# Editing a nanobody against an OmpR/PhoB-type domain protein

Our target is an OmpR/PhoB-type domain-containing protein from Actinomycetes, or possibly one domain of it. The site lies near the start of its chain, where a helix adjoins loop and strand segments bearing positive charges.

Target sequence: MPTLTDRIKFIRWPAEAGLRTVYRRQGIPCLLVVEGGARPPICTAPSEDWVRAPASREDVEARVHALRQRAYGRRTPTVDSTGVLSYGTRSIAMSSTQAELMELFIAHFEEVVYRSELEQQLARRVPAPTRNALDLHIMRLRRRIAAVGLGIGTAWGRGYILEPTPVARAWSEEGPQGMTYGSQER

Starting nanobody: EVQLVESGGGVVQPGGSLRLSCAASGSGIRIRLAAWYRQAPGKQRELVALIVFDGLTFSADSVKGRFTISRVNAKDTVYLQMNSLRPEDTALYYCYMEISRRGTVGDYWGQGTLVTVSS

The predicted pose of the binder on its target:
């Protein structure tokens, strides 16, 4: 379930101006979707931004990503001594091998972790690992951590990057109808 | 788990009144914000009125002075008092609530209640 710290609201502007006032008071980030030929709002708070409808999925995703970063600040994942990965308010248990790989990814969150570094981490547990063992562990880890809103991107020719789940995925979860106003879906 | 049930819709003549109600079911809930939306055939759903737990209210310009959102001392029910009804108020009315429970906040929608204003 979403928490207060993860919420982004879409507001029809100016039709839903009252909601803007409420969410601004609460510090909940809002993307104001400007309809028709209406004058765009002036967004001086870090918790607000706007886009003119109709808007491309890419444009909306970029603005939501920036809003989330401004409003909630940077969150860093953690792994505890029992192998539980936490990111924001979500958590998931991992195998000991997965936890060791994640410790390296977390130390370099949103930075490239080179393939050789990850292979060295694996080698601590399995002497002489197979040539493709890392790729299999990355595939499994990617599937596992999606549950907490994390993904592993590929830096072709170098290695992998631990990063927040792309905004496109969060957008599609709000509805099947392109740009979705959260309060309108039924 | 949490469900919203609207009631109070019906058929009324122009100038008449109706009171819509929306009750939230569930234990340990706290309503943070409640609102009424409406959707007429062929039109987009629009916000009609909202009330925040701390007392702030808003009404859309099209219903200002005629519709009043309120809640009773029992904190799980909100009302929309609709006075001086006009044919253009004919729509399916939806209750919306933001509800916290056990430290998480969710968005909830009712199934809608039909209001028809006709002579």
């Amino acid at each position: 379930m979403p928490t207060l710290t993860d919420r982004i609201k879409f507001i029809r502007w100016p039709a839903e101006a009252g909601l803007r006032t409420v969410y601004r008071r609460q510090g909940i980030p809002c993307l104001l979707v400007v309809e028709g030929g209406a004058r765009p709002p002036i967004c001086t708070a870090p918790s607000e931004d706007w886009v003119r409808a109709p808007a491309s999925r890419e444009d909306v995703e970029a603005r939501v990503h920036a809003l989330r970063q401004r409003a909630y600040g940077r969150r860093t994942p953690t792994v505890d001594s029992t192998g539980v990965l936490s990111y924001g308010t979500r958590s998931i248990a991992m195998s000991s091998t997965q936890a060791e790989l994640m410790e390296l990814f977390i130390a370099h969150f949103e930075e490239v972790v080179y393939r050789s570094e990850l292979e060295q981490q694996l080698a601590r547990r399995v002497p002489a690992p197979t040539r493709n063992a890392l790729d299999l562990h990355i595939m499994r880890l990617r599937r596992r951590i999606a549950a907490v809103g994390l993904g592993i991107g590929t830096a072709w020719g170098r290695g992998y990057i631990l990063e927040p789940t792309p905004v496109a995925r969060a957008w599609s979860e709000e509805g099947p109808q392109g740009m979705t106003y959260g309060s309108q879906e039924r | 788990e949490v469900q919203l049930v609207e009631s109070g819709g019906g058929v009324v003549q122009p100038g008449g009144s109706l009171r819509l109600s929306c009750a939230a079911s569930g234990s340990g809930i706290r309503i943070r914000l409640a609102a009424w939306y409406r959707q007429a055939p062929g039109k987009q759903r629009e916000l009609v009125a909202l009330i925040v737990f701390d007392g702030l209210t808003f009404s859309a310009d099209s219903v200002k002075g005629r519709f009043t959102i309120s809640r009773v001392n029992a904190k799980d029910t909100v009302y929309l008092q609709m006075n001086s009804l006009r044919p253009e108020d004919t729509a399916l009315y939806y209750c919306y609530m933001e509800i916290s429970r056990r430290g998480t906040v969710g968005d909830y929608w009712g199934q809608g209640t039909l209001v028809t204003v006709s002579s």

Numbering runs sequentially along each chain rather than by an antibody scheme. Every structure and change in binding here is predicted, not measured. Each round edits the current lead, the best design so far.

1. Can you tell me whether D54Y in CDR2, with Y108N in CDR3, makes the binder less sticky? Result: Yes, it is predicted to be less sticky. Neither original residue holds a steady contact with the target, and the variant cannot be placed reliably, so the contacts leave this loss unexplained. The starting design remains the current lead.

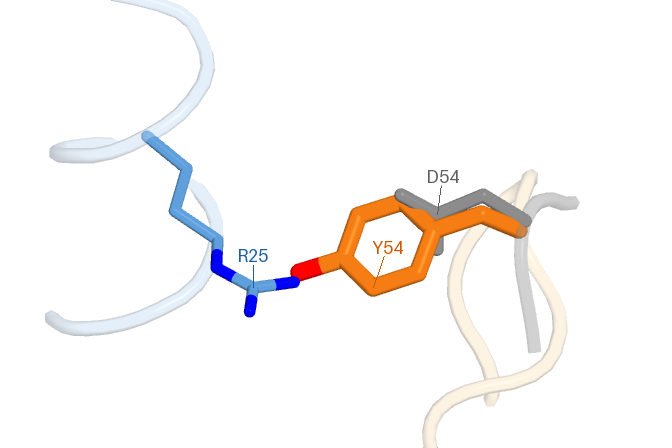
D54Y is overlaid on the earlier pose near target Arg25, with the old side chain gray, the new one orange and target residues blue. Each close-up shows one of several predicted models, with close polar atoms joined by dashes; the text follows the consensus of the predictions, so the two can differ.

2. Would you keep E98S, in CDR3, or drop it? Result: Drop it; predicted binding suffers badly. Binder Glu98 forms salt bridges with target Arg7 and Lys9, and both hydrogen-bonds to and rests against target Tyr23. With serine, no dependable pose emerges, probably because it has neither the charge nor the reach for those partners.

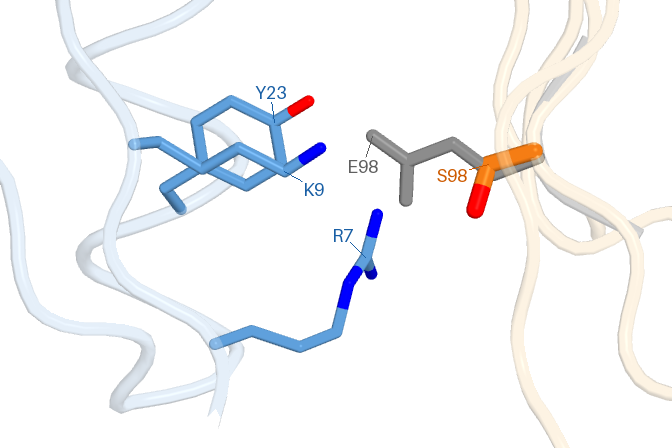
E98S is overlaid on the earlier pose beside target Arg7, Lys9 and Tyr23.

3. Should we expect L56K, in CDR2, to keep, gain or lose binding? Result: It is likely to lose a great deal, so leucine stays. Binder Leu56 lies against target Arg25. Lysine would put a positive charge beside that arginine, and repulsion may be why the variant has no clear placement.

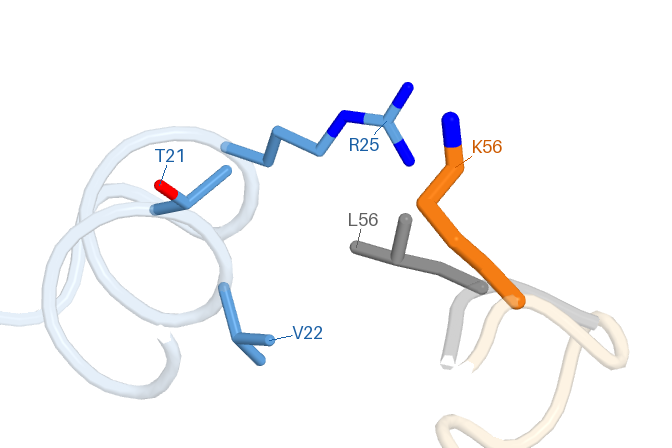
L56K is overlaid on the earlier pose near target Thr21, Val22 and Arg25.

4. In what direction, if any, would F58W in CDR2 move binding? Result: Upward, by prediction, and the edit enters the current lead. Both rings cover target Gly18, whose lack of a side chain plausibly leaves room on the helix for the broader tryptophan. As the binder adjusts, its Leu33 meets target Leu19, its Leu50 reaches target Val22, and its Tyr37 hydrogen-bonds to target Glu16.

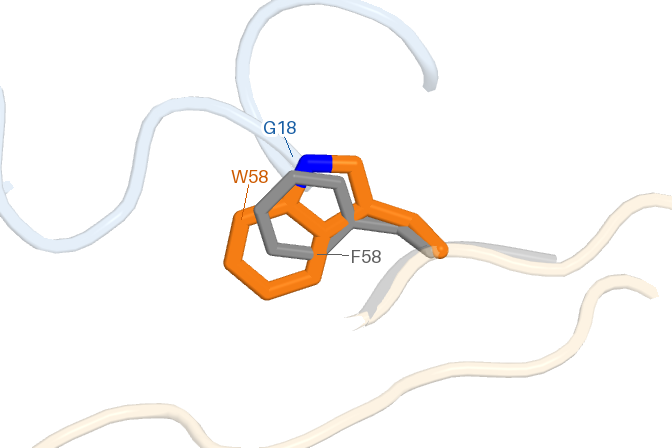
F58W is shown at target Gly18.

5. Any binding penalty from W58Y in CDR2 together with G106E in CDR3? Result: Yes, a large predicted penalty, and both are dropped. The binder sits differently, with Tyr58 touching target Glu16 and Leu19 as well as Gly18. Binder Glu106 grazes target Pro2 and Arg7, where glycine had no steady partner. Touching more residues need not mean a better fit, though we cannot say which edit does the harm.

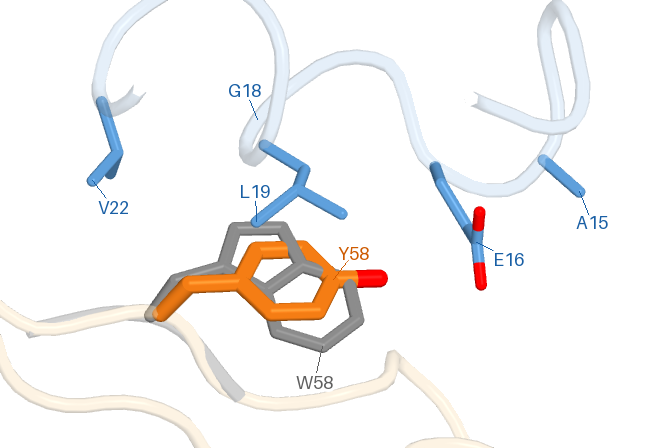
W58Y is shown with target Glu16, Gly18 and Leu19.

6. With E98D in CDR3, does the binder become less sticky? Result: Yes, in the prediction, so glutamate stays. In an altered pose, aspartate retains the salt bridge to target Arg7 but loses target Lys9 and Tyr23. Taken with round 2, this suggests that the position needs length as well as negative charge.

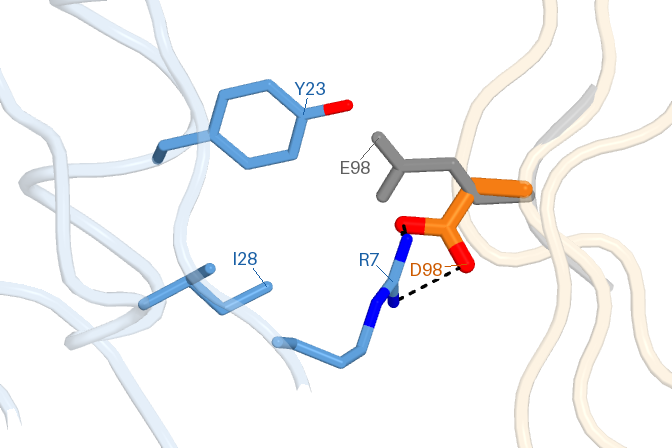
E98D is shown with target Arg7, Tyr23 and Ile28.

7. Would you keep or drop V52F, in CDR2? Result: Drop it; modelled binding suffers. Valine sits against target Val22, while phenylalanine touches both Val22 and target Gln26, with the binder docked differently. The ring may be too bulky for the earlier fit against the helix.

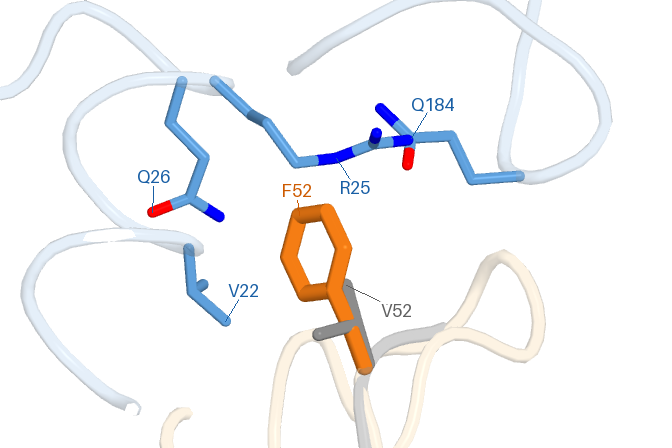
V52F is shown with target Val22, Arg25 and Gln26.

8. Is Y96F, in CDR3, expected to keep, gain or lose binding? Result: It is likely to keep it. Removing the hydroxyl removes a hydrogen bond to target Lys9 and leaves the ring without a steady partner. That bond seems to add little, perhaps because the binder's acidic residues already engage the lysine. The current lead retains tyrosine.

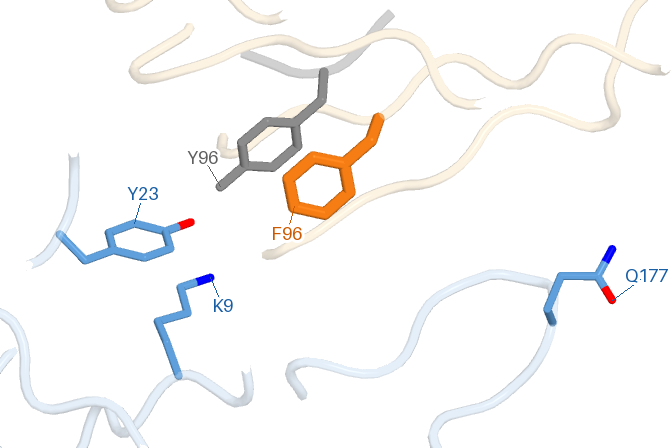
Y96F is shown near target Lys9 and Tyr23.

9. Which way, if any, would R30T in CDR1 plus L56Y in CDR2 move binding? Result: Upward, as computed, and both are carried forward. Binder Tyr56 keeps leucine's contact with target Arg25 and adds target Val22, while position 30 makes no lasting contact before or after. An aromatic ring suits both arginine and valine as neighbors, making tyrosine the plausible contributor, but neither edit is tested alone.

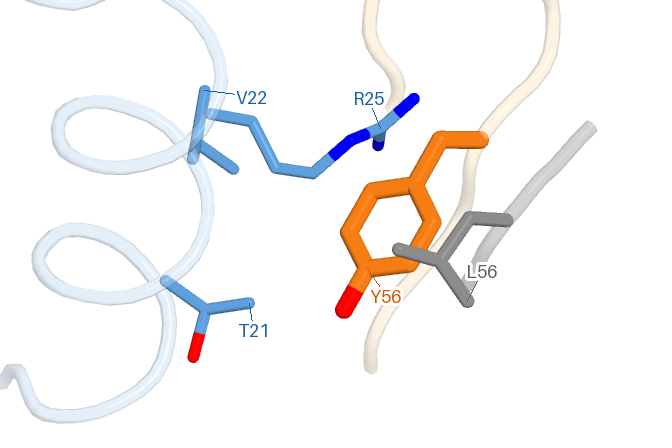
L56Y is shown with target Thr21, Val22 and Arg25.

10. Is there a penalty for L50E in CDR2 with V105I in CDR3? Result: Yes, a heavy one is predicted, and neither is kept. Binder Leu50 covers target Gly18, Leu19 and Val22, and binder Val105 rests against target Leu4 and Arg7. The variant yields no trustworthy pose. Burying a charge on the nonpolar helix face is the likelier cause, although the edits are not separated.

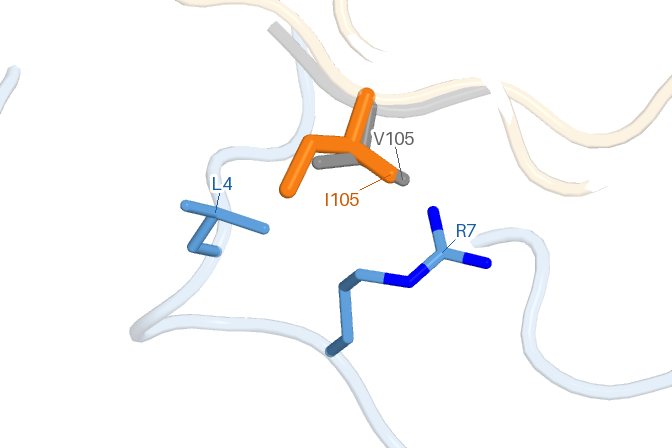
V105I is overlaid on the earlier pose beside target Leu4 and Arg7.

11. Does V105E, in CDR3, leave the binder less sticky? Result: No, it is predicted to be about equally sticky, and valine stays. Close contact with target Leu4 and Arg7 gives way to glancing contact with target Pro2, Thr5 and Arg7. Either valine's packing matters little, or attraction to the arginine offsets its loss.

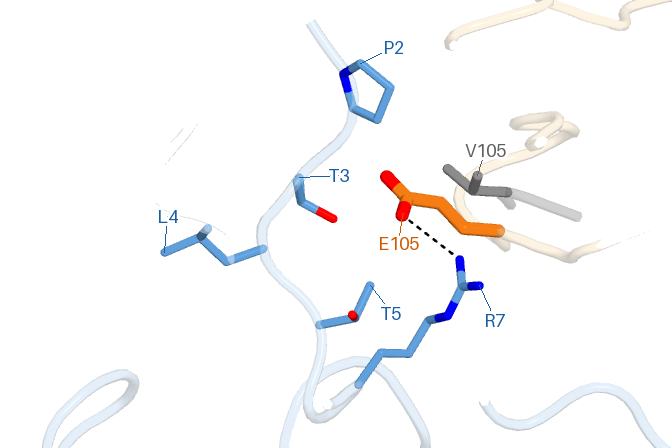
V105E is shown with target Pro2, Leu4, Thr5 and Arg7.

12. Would you keep V52A, in CDR2, or drop it? Result: Keep it; predicted binding improves, giving a new current lead. Alanine still touches target Val22, and the binder resettles. Its Arg32 gains packing and a backbone hydrogen bond with target Gln26, its Leu33 trades target Leu19 for Tyr23, and its Tyr37 lets go of target Glu16. Alongside round 7, this suggests that a small side chain lets the binder seat better on the helix.

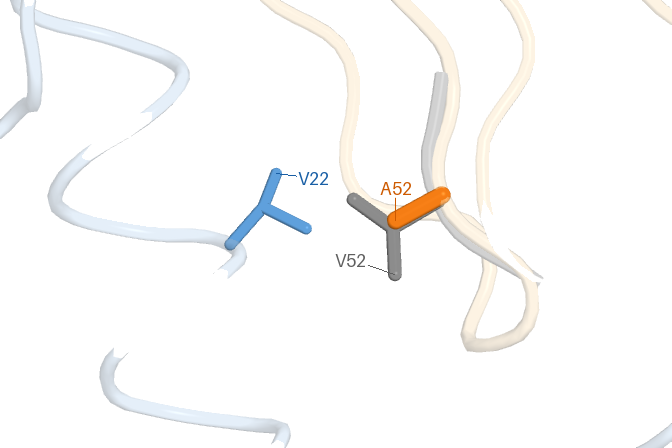
V52A is shown at target Val22.

13. Do you expect S100Y, in CDR3, to keep, gain or lose binding? Result: It is likely to keep it, and the current lead stands. Serine has no steady partner, and tyrosine only brushes target Ser91, so the ring seems to find little to hold. Binder Arg32 and Thr104 lose their packing with target Gln26 and Met1, respectively, at no evident net cost.

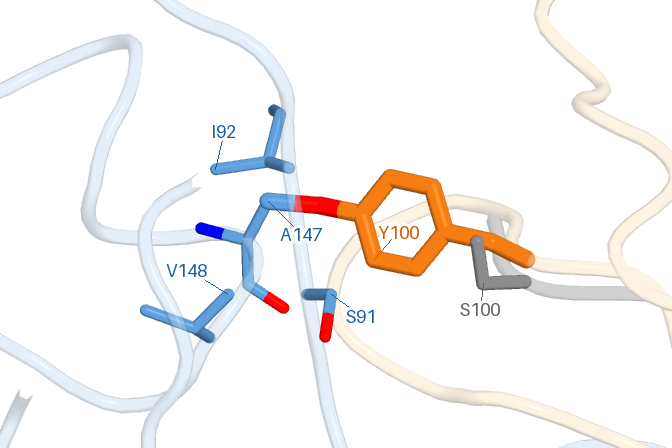
S100Y is shown near target Ser91 and Ile92.

14. In what direction, if any, would T104N in CDR3 move binding? Result: Predicted binding stays roughly put, so threonine remains. Threonine leans on target Met1, whereas asparagine just skims target Thr3, and binder Arg32 again loses its packing with target Gln26. Contact with the tip of the target chain appears to be worth little.

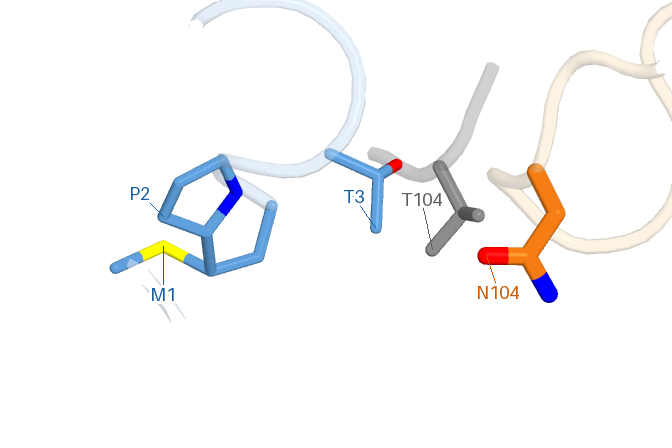
T104N is shown with target Met1, Pro2 and Thr3.

15. Any binding penalty from I29H, in CDR1? Result: None is predicted, and no bonus either, so isoleucine stays. Neither side chain steadily engages the target, which probably explains the tolerance. A small repositioning brings binder Trp109 against target Gly175 without apparent benefit.

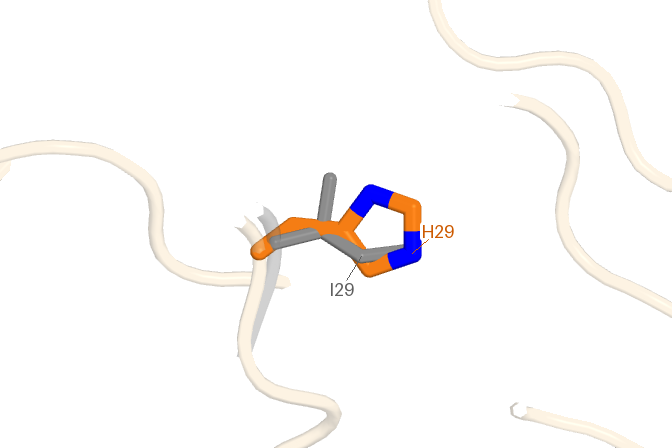
I29H is shown with no target residue near enough to draw.

16. With G28R in CDR1 and Y56H in CDR2, does the binder become less sticky? Result: Yes, as modelled, and both are dropped. Binder Tyr56 lies across target Thr21, Val22 and Arg25, which the smaller histidine scarcely reaches; position 28 has no steady contact either way. Packing with target Met1, Leu4 and Gln26 is also lost, though binder Tyr37 regains its hydrogen bond to target Glu16. Poorer coverage of the helix could explain the decline, but G28R may contribute.

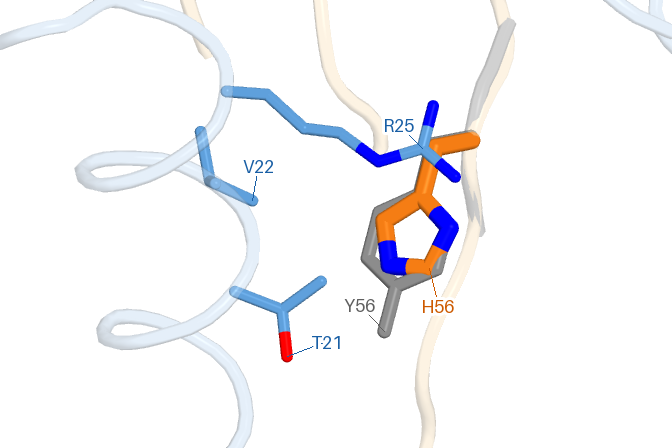
Y56H is shown with target Thr21, Val22 and Arg25.

17. Would you keep or drop T104L, in CDR3? Result: Either way; predicted binding hardly shifts, and the current lead is unchanged. Leucine gives up target Met1 for a faint touch on target Ala147, while binder Arg32 no longer rests against target Gln26. As in round 14, the position seems undemanding.

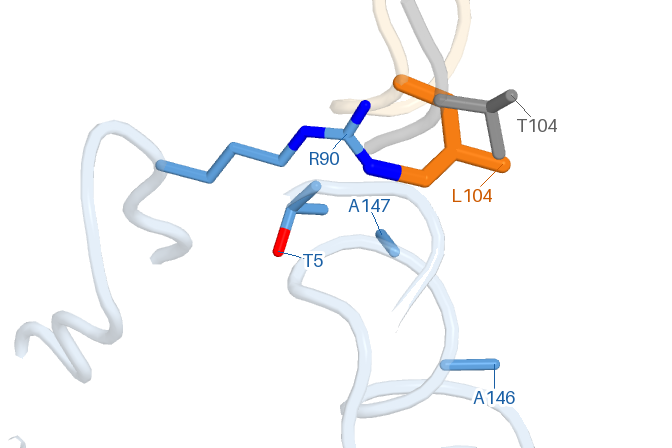
T104L is shown near target Thr5, Arg90 and Ala147.

The best design overall carries R30T, V52A, L56Y and F58W. It is predicted to bind far better than the start, with a confidently modelled interface.

Final nanobody: EVQLVESGGGVVQPGGSLRLSCAASGSGITIRLAAWYRQAPGKQRELVALIAFDGYTWSADSVKGRFTISRVNAKDTVYLQMNSLRPEDTALYYCYMEISRRGTVGDYWGQGTLVTVSS

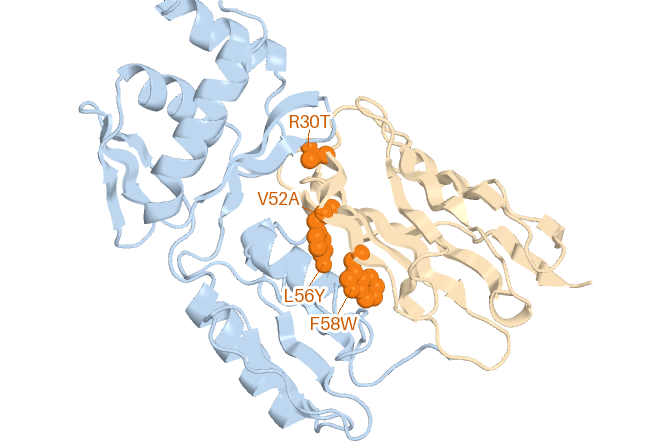
The final complex shows the target in pale blue and the binder in pale orange, with side chains that differ from the start as orange spheres.

So what does this target want? At its Arg7 and Lys9, the predictions favor negative charge, supplied by binder Glu98, which also reaches target Tyr23, and by the unedited Asp107. Along the target helix they favor a largely nonpolar CDR2 surface: tryptophan at 58 over Gly18, a small alanine at 52 against Val22 and, on the evidence of paired edits, leucine at 50 and tyrosine at 56. Binder Asp54 adds a salt bridge to target Arg25. The framework's Gln44 and Arg45 hydrogen-bond to target Arg12, and its Leu47 meets target Glu16 and Leu19, though these are untested.

Binder positions 29, 96, 100, 104 and 105 tolerate the single edits tried, without gain. The predictions argue against shortening Glu98, adding bulk at 52, placing a positive charge at 56 and, probably, burying a charge at 50.